Mutating a minibinder against a staphylococcal protein

Target, a staphylococcal protein: MNYMENYLNHIFKSSLRYNIDEYKMKLDKKIKSIESYIAYLNGKRAQLKKLIDSISLALENKYIDIADLYNIQCAEEVHDHEIAALRNYLNHIEAYYAQIETKISEQTKEKMTIEKECHLIHYMSAVA

Starting binder: SKIKEEIKAAEDRVKARMKRKVSEVSQEAKESGGSQKEFKKALFQIVDESSKELFKEILKILKQ

All structures and binding outcomes here come from computation, and none has been measured.

1. The binder's Lys19, in its first helix, grazes target Glu5, while Leu62, in its second, rests against target Leu120, Ile121 and Met124. What is your call on K19F + L62A: keep, cut, or indifferent? Keep; predicted binding improves, and this becomes the best design so far. Phe19 lies against target Glu5 and Leu8, Ala62 retains Ile121, and binder Lys15 gains a hydrogen bond to target Asn9. The ring may cover Leu8 better than lysine could, though either mutation could be responsible.

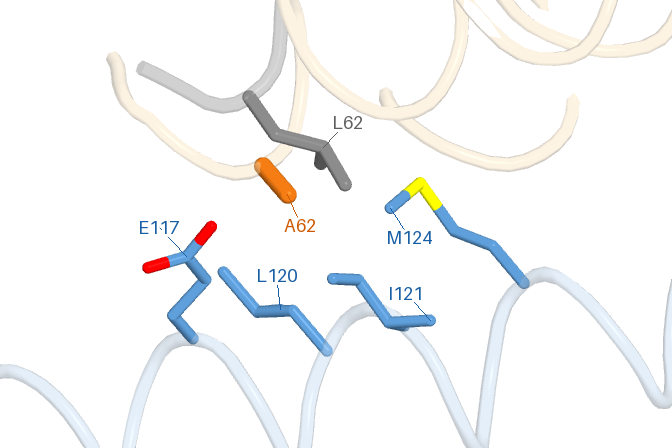
L62A beside target Glu117, Leu120, Ile121 and Met124, with the old side chain gray, the new one orange and target residues blue. Each close-up shows one of several predicted models, with close polar atoms joined by dashes; a bond that most other predictions lack is treated as absent in the text.

2. Binder Lys15 meets target Phe12 as well as Asn9, and binder Ile58 sits against target Leu16 and Met124. Would K15W + I58G be a step backward? Yes, predicted binding worsens sharply. Trp15 touches both partners but forms no hydrogen bond, and Gly58 only brushes Met124. Glycine probably leaves a hydrophobic gap and loosens the helix, although the bulky tryptophan may share the blame.

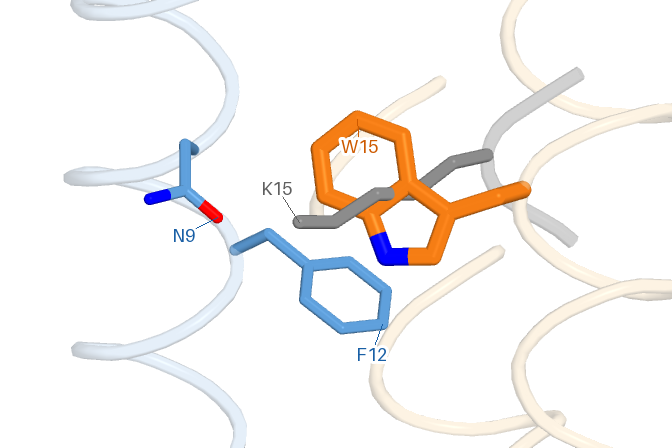
K15W with target Asn9 and Phe12.

3. In the binder's second helix, Phe44 covers target Ile11, and Ile58 spans target Leu16 and Met124. Which direction does predicted binding move with F44K + I58V? Steeply downward. Lys44 finds no lasting partner, and Val58 keeps Met124 but loses Leu16. Both mutations withdraw nonpolar surface from nonpolar target residues, a likely reason for the drop.

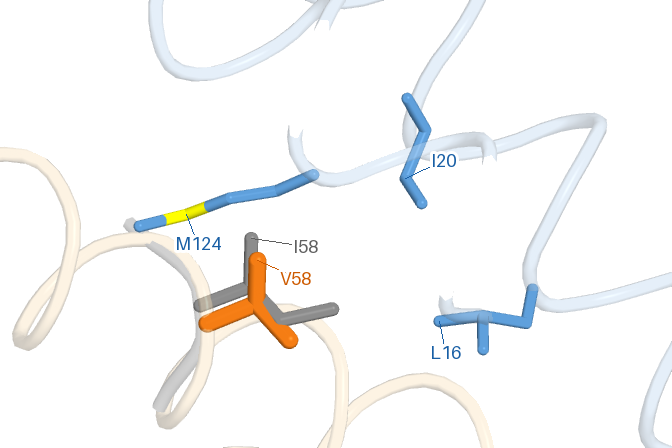
I58V with target Leu16, Ile20 and Met124.

4. Binder Met18 leans on target Phe12, and binder Phe55 lies across target Asn19, Ile20 and Tyr23. True or false: with M18I + F55H, the binder is predicted to bind less well than the best design so far. True, and by a wide margin. The binder cannot be placed reliably, so there are no new contacts to interpret. Histidine may be too polar for Ile20 and Tyr23, or branched isoleucine may fit poorly beside Phe12.

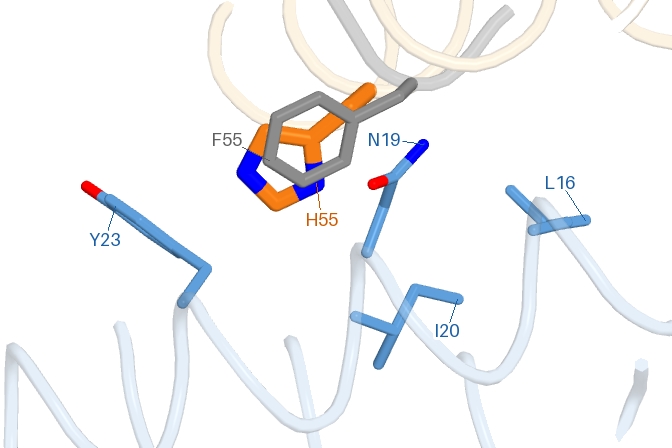
F55H with target Leu16, Asn19, Ile20 and Tyr23.

5. Near the binder's N-terminus, Ile3 touches target Met124; farther along, Lys15 engages target Asn9 and Phe12. What is the net effect of I3V + K15L on predicted binding? Essentially none, so the best design so far stays. Val3 still reaches Met124, and Leu15 keeps Phe12 without the Asn9 hydrogen bond. That bond seems dispensable, though a new salt bridge from binder Glu11 to target Lys13 may compensate.

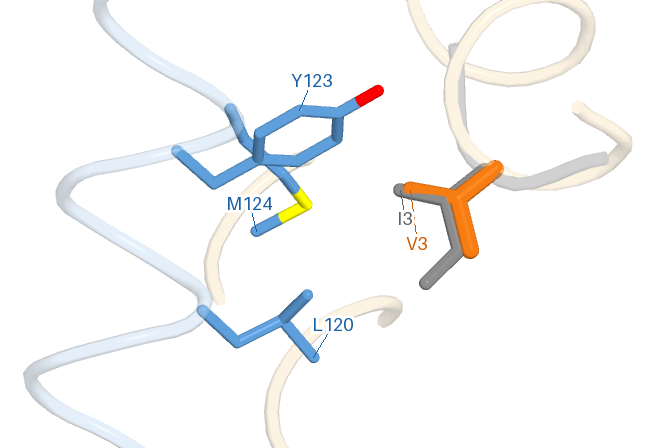
I3V with target Leu120, Tyr123 and Met124.

6. Binder Val22, in the first helix, contacts target Leu8, and Lys15 has its target partners Asn9 and Phe12. Keep, cut, or indifferent on K15N + V22W? Cut; predicted binding worsens. Trp22 spreads over target Met4, Glu5 and Leu8, but Asn15 makes no persistent contact. Asparagine may be too short and polar to cover Phe12, and the wider reach of tryptophan does not rescue the pair.

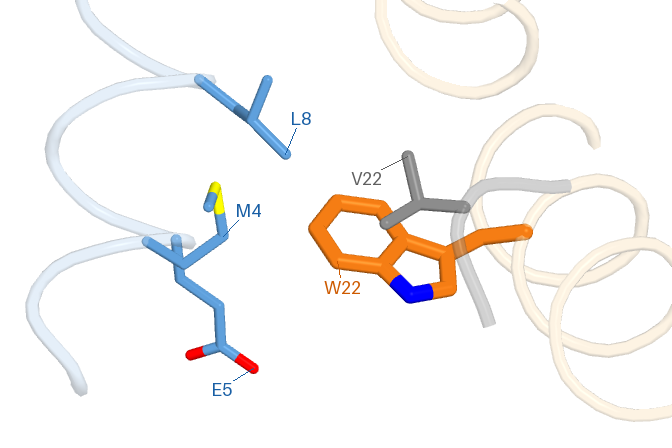
V22W with target Met4, Glu5 and Leu8.

7. Binder Ile58 nestles against target Leu16 and Met124, and its neighbor Leu59 against target Tyr23 and Ile121. Would I58D + L59M set the binder back? Yes, predicted binding falls a long way. Met59 adds target Glu117 and Met124 to its partners, while Asp58 loses Leu16. Placing a carboxylate among hydrophobic side chains is probably costly, since it gives up water without finding a complementary charge.

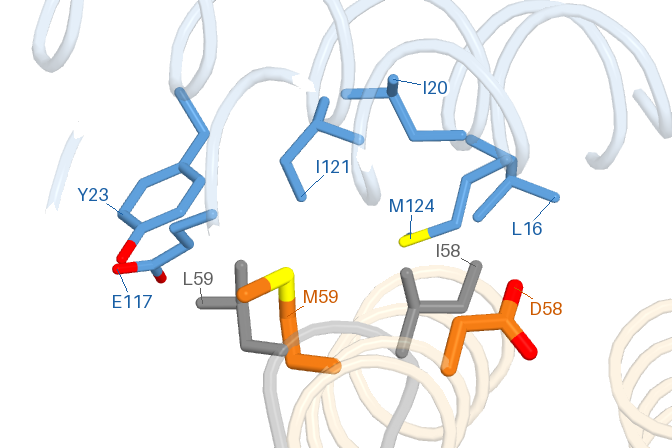
I58D + L59M with target Leu16, Ile20, Tyr23, Glu117, Ile121 and Met124.

8. In the binder's first helix, Lys4 touches target Val127, and Phe19 covers target Glu5 and Leu8. Which way does predicted binding go with K4M + F19L? Downward. Met4 reaches target Tyr123, Met124 and Val127, whereas Leu19 merely skims Glu5. Losing the broad ring over Leu8 plausibly outweighs anything gained at the far end of the site.

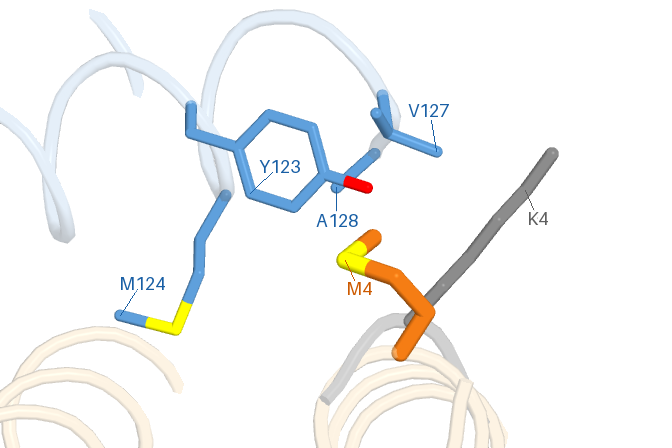
K4M with target Tyr123, Met124, Val127 and Ala128.

9. Again binder Lys4 starts on target Val127, and Phe19 on target Glu5 and Leu8. True or false: K4A + F19Y weakens predicted binding. False; it is expected to bind about as well, and the best design so far stands. Ala4 only grazes Tyr123 and Val127. Tyr19 stays against Glu5, gives up Leu8, and hydrogen-bonds to the Glu5 backbone and target Asn9. Position 19 seems to accept either ring, while position 4 may need little side chain.

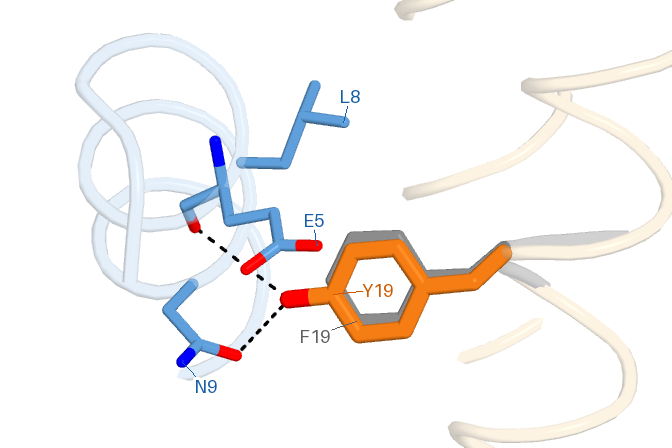
F19Y with target Glu5, Leu8 and Asn9.

10. Binder Met18 rests on target Phe12, and Lys63, near the binder's C-terminus, lies against target Glu117. What does M18L + K63Y do to predicted binding overall? It brings a large net loss. Tyr63 hydrogen-bonds to Glu117, but Leu18 hardly reaches Phe12, and binder Asp48 loses its hydrogen bond to target Ser15. Methionine's long, unbranched chain may matter, which would also fit round 4, though removing a positive charge beside Glu117 could contribute.

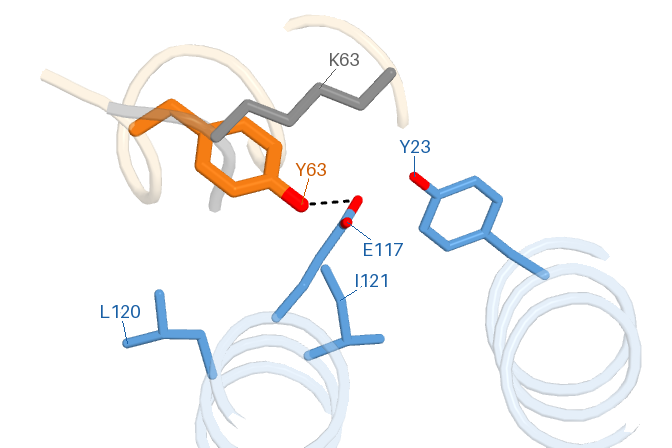
K63Y with target Tyr23, Glu117, Leu120 and Ile121.

11. Midway along the binder's second helix, Ser50 adjoins target Phe12, and Phe55 covers target Asn19, Ile20 and Tyr23. What is the call on S50M + F55K: keep, cut, or indifferent? Cut; predicted binding is much worse. Met50 still meets Phe12, but Lys55 retains only Asn19. Uncovering Ile20 and Tyr23 and bringing a charge near them is the likelier cause, though crowding by methionine cannot be excluded.

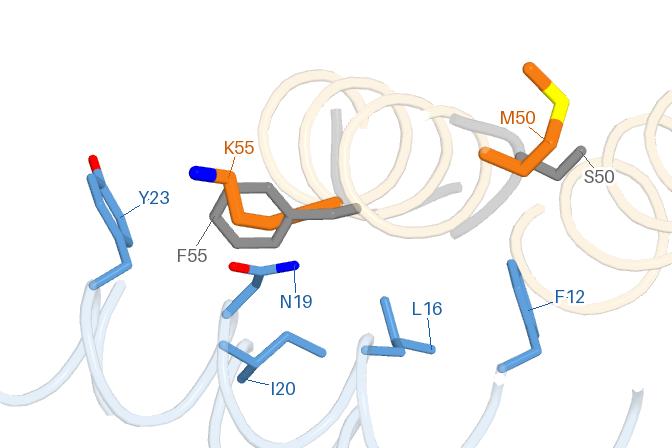
S50M + F55K with target Phe12, Leu16, Asn19, Ile20 and Tyr23.

12. Binder Leu43 makes glancing contact with target Met4, while Phe55 spans target Asn19, Ile20 and Tyr23. Is L43V + F55I a step backward? No, in the prediction it is more like standing still, and neither mutation is kept. Val43 brushes target Leu8 and Ile11. Ile55 trades Tyr23 for target Leu16, and binder Asp48 and Ser51 gain hydrogen bonds to Asn19. Considering histidine and lysine too, position 55 appears to need hydrophobicity more than a ring.

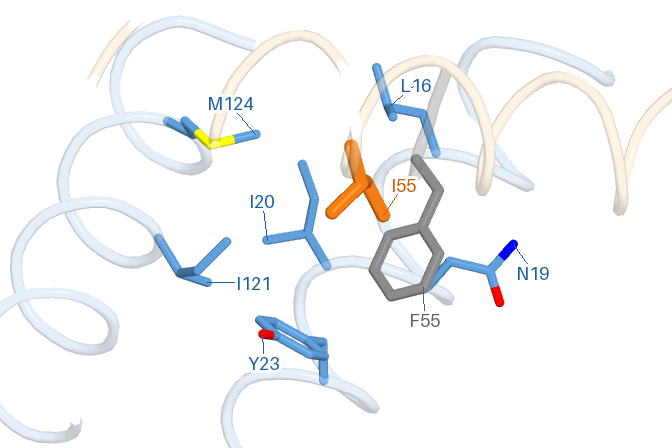
F55I with target Leu16, Asn19, Ile20, Tyr23, Ile121 and Met124.

13. Binder Lys15 contacts target Asn9 and Phe12, and binder Ala62 touches target Ile121. In which direction does K15Q + A62E move predicted binding? Nowhere; it stays about flat, and the pair is set aside. Gln15 preserves both the Asn9 hydrogen bond and the Phe12 contact. Glu62 lies along target Glu117, Leu120 and Met124, and this added contact may offset repulsion from the similarly charged Glu117.

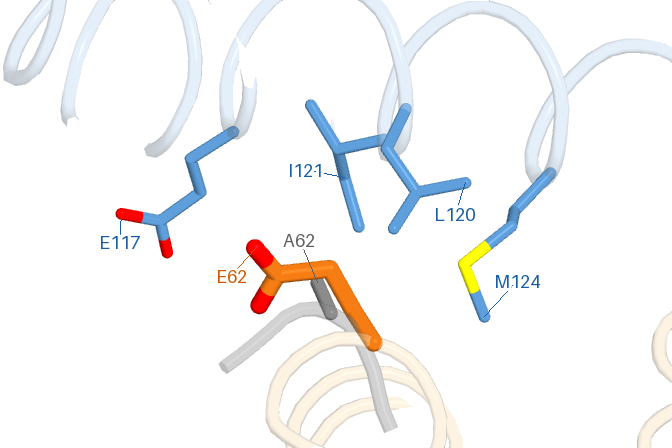
A62E with target Glu117, Leu120, Ile121 and Met124.

14. Binder Lys15 sits by target Asn9 and Phe12, and binder Leu59 by target Tyr23 and Ile121. True or false: K15W + L59M is predicted to bind less well than the best design so far. True, far less well. No dependable bound arrangement emerges, so contacts cannot explain the result. Each mutation appeared in an earlier large loss, which makes both suspect without separating their effects.

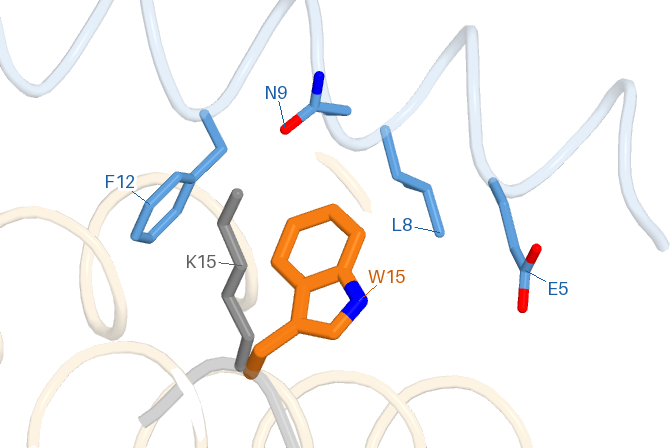
K15W with target Glu5, Leu8, Asn9 and Phe12.

15. Binder Lys4 touches target Val127, and binder Ile58 bridges target Leu16 and Met124. What is the net effect of K4A + I58M? A net gain in predicted binding, making this the best design so far. Ala4 has only faint contact with target Tyr123 and Val127, while Met58 keeps both partners and adds target Ile20. A longer, flexible nonpolar chain probably fills the space that glycine, valine and aspartate could not. K4A also appeared in the neutral round 9, which points toward methionine without proving it responsible.

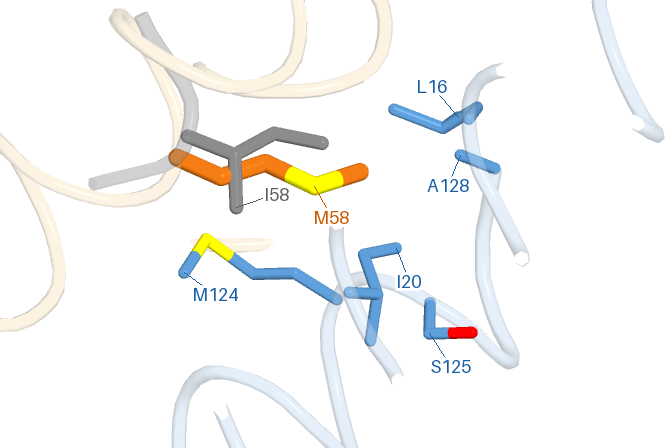
I58M with target Leu16, Ile20, Met124, Ser125 and Ala128.

16. Binder Ser51 fits against target Phe12, Ser15 and Leu16 and hydrogen-bonds to Ser15; binder Lys52 just reaches target Asn19. Your call on S51G + K52R: keep, cut, or indifferent? Cut; predicted binding declines. Gly51 has only slight contact with serine's former partners, and Arg52 skims Ser15 and Asn19. Losing the hydroxyl and snug fit probably hurts, as may glycine's flexibility within a helix.

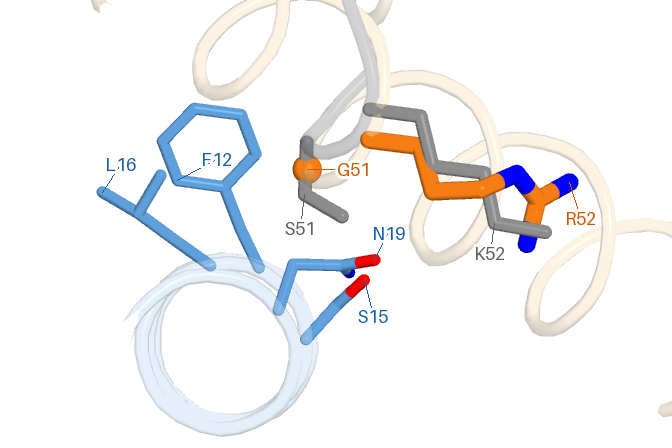
S51G + K52R with target Phe12, Ser15, Leu16 and Asn19.

17. Binder Ser51 holds its place among target Phe12, Ser15 and Leu16, and binder Leu54 borders Phe12. Would S51G + L54A be a step backward? Yes, predicted binding worsens. Ala54 still touches Phe12, but Gly51 again lacks the Ser15 hydrogen bond, and binder Val14 loses contact with Phe12. Two losses sharing S51G suggest that the serine matters, although the smaller Ala54 may also loosen the fit.

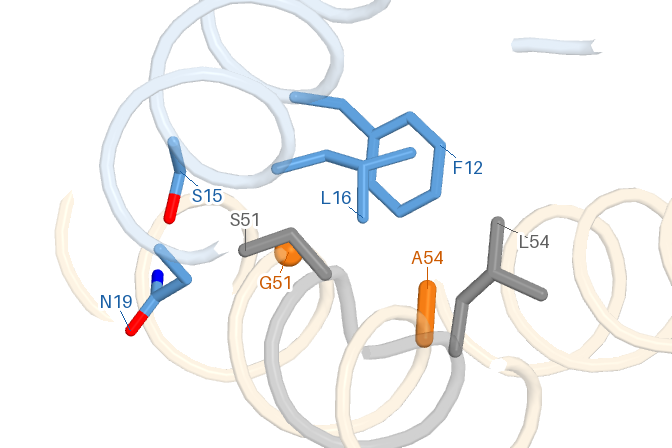
S51G + L54A with target Phe12, Ser15, Leu16 and Asn19.

The best design overall comes from round 15 and carries K4A + K19F + I58M + L62A. Its interface is modelled with confidence, and its predicted binding is far better than that of the starting binder.

Final binder: SKIAEEIKAAEDRVKARMFRKVSEVSQEAKESGGSQKEFKKALFQIVDESSKELFKEMLKIAKQ

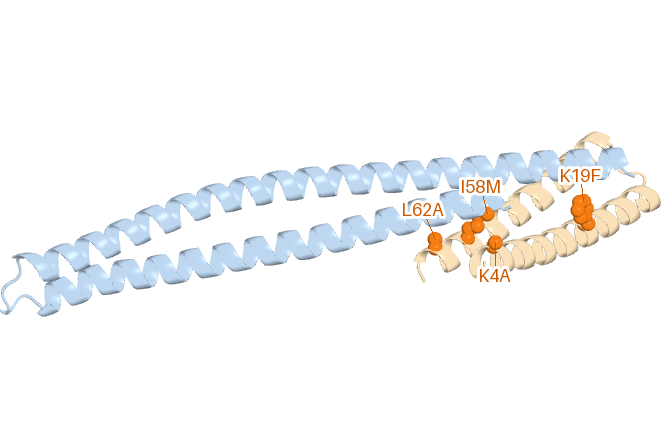
The whole final complex, with the target pale blue, the binder pale orange and the side chains that differ from the start as orange spheres.

Against this target, the predictions favor a largely hydrophobic face spread over both binder helices. Target Phe12 is central, surrounded by binder Val14, Lys15, Met18, Val47, Ser50, Ser51 and Leu54. Methionine is favored at 18, and serine at 51, where it joins binder Asp48 in hydrogen-bonding to target Ser15. Position 15 accepts lysine, glutamine or leucine, all apparently long enough to reach Phe12 without tryptophan's bulk.

Toward target Leu16, Ile20, Tyr23 and Met124, the predictions favor methionine at binder position 58, phenylalanine or isoleucine at 55, and leucine at 59. Toward target Glu5, Leu8 and Ile11, they favor an aromatic ring at 19 and phenylalanine at 44. Alanine suffices at 4 and 62.

Because mutations came in pairs, these assignments remain inferences. The predictions argue against charged or polar side chains at 44, 55 and 58, shrinking 58, glycine at 51, tryptophan or asparagine at 15, and branched replacements for Met18. Extra contacts at the edges do not appear to repay lost hydrophobic cover.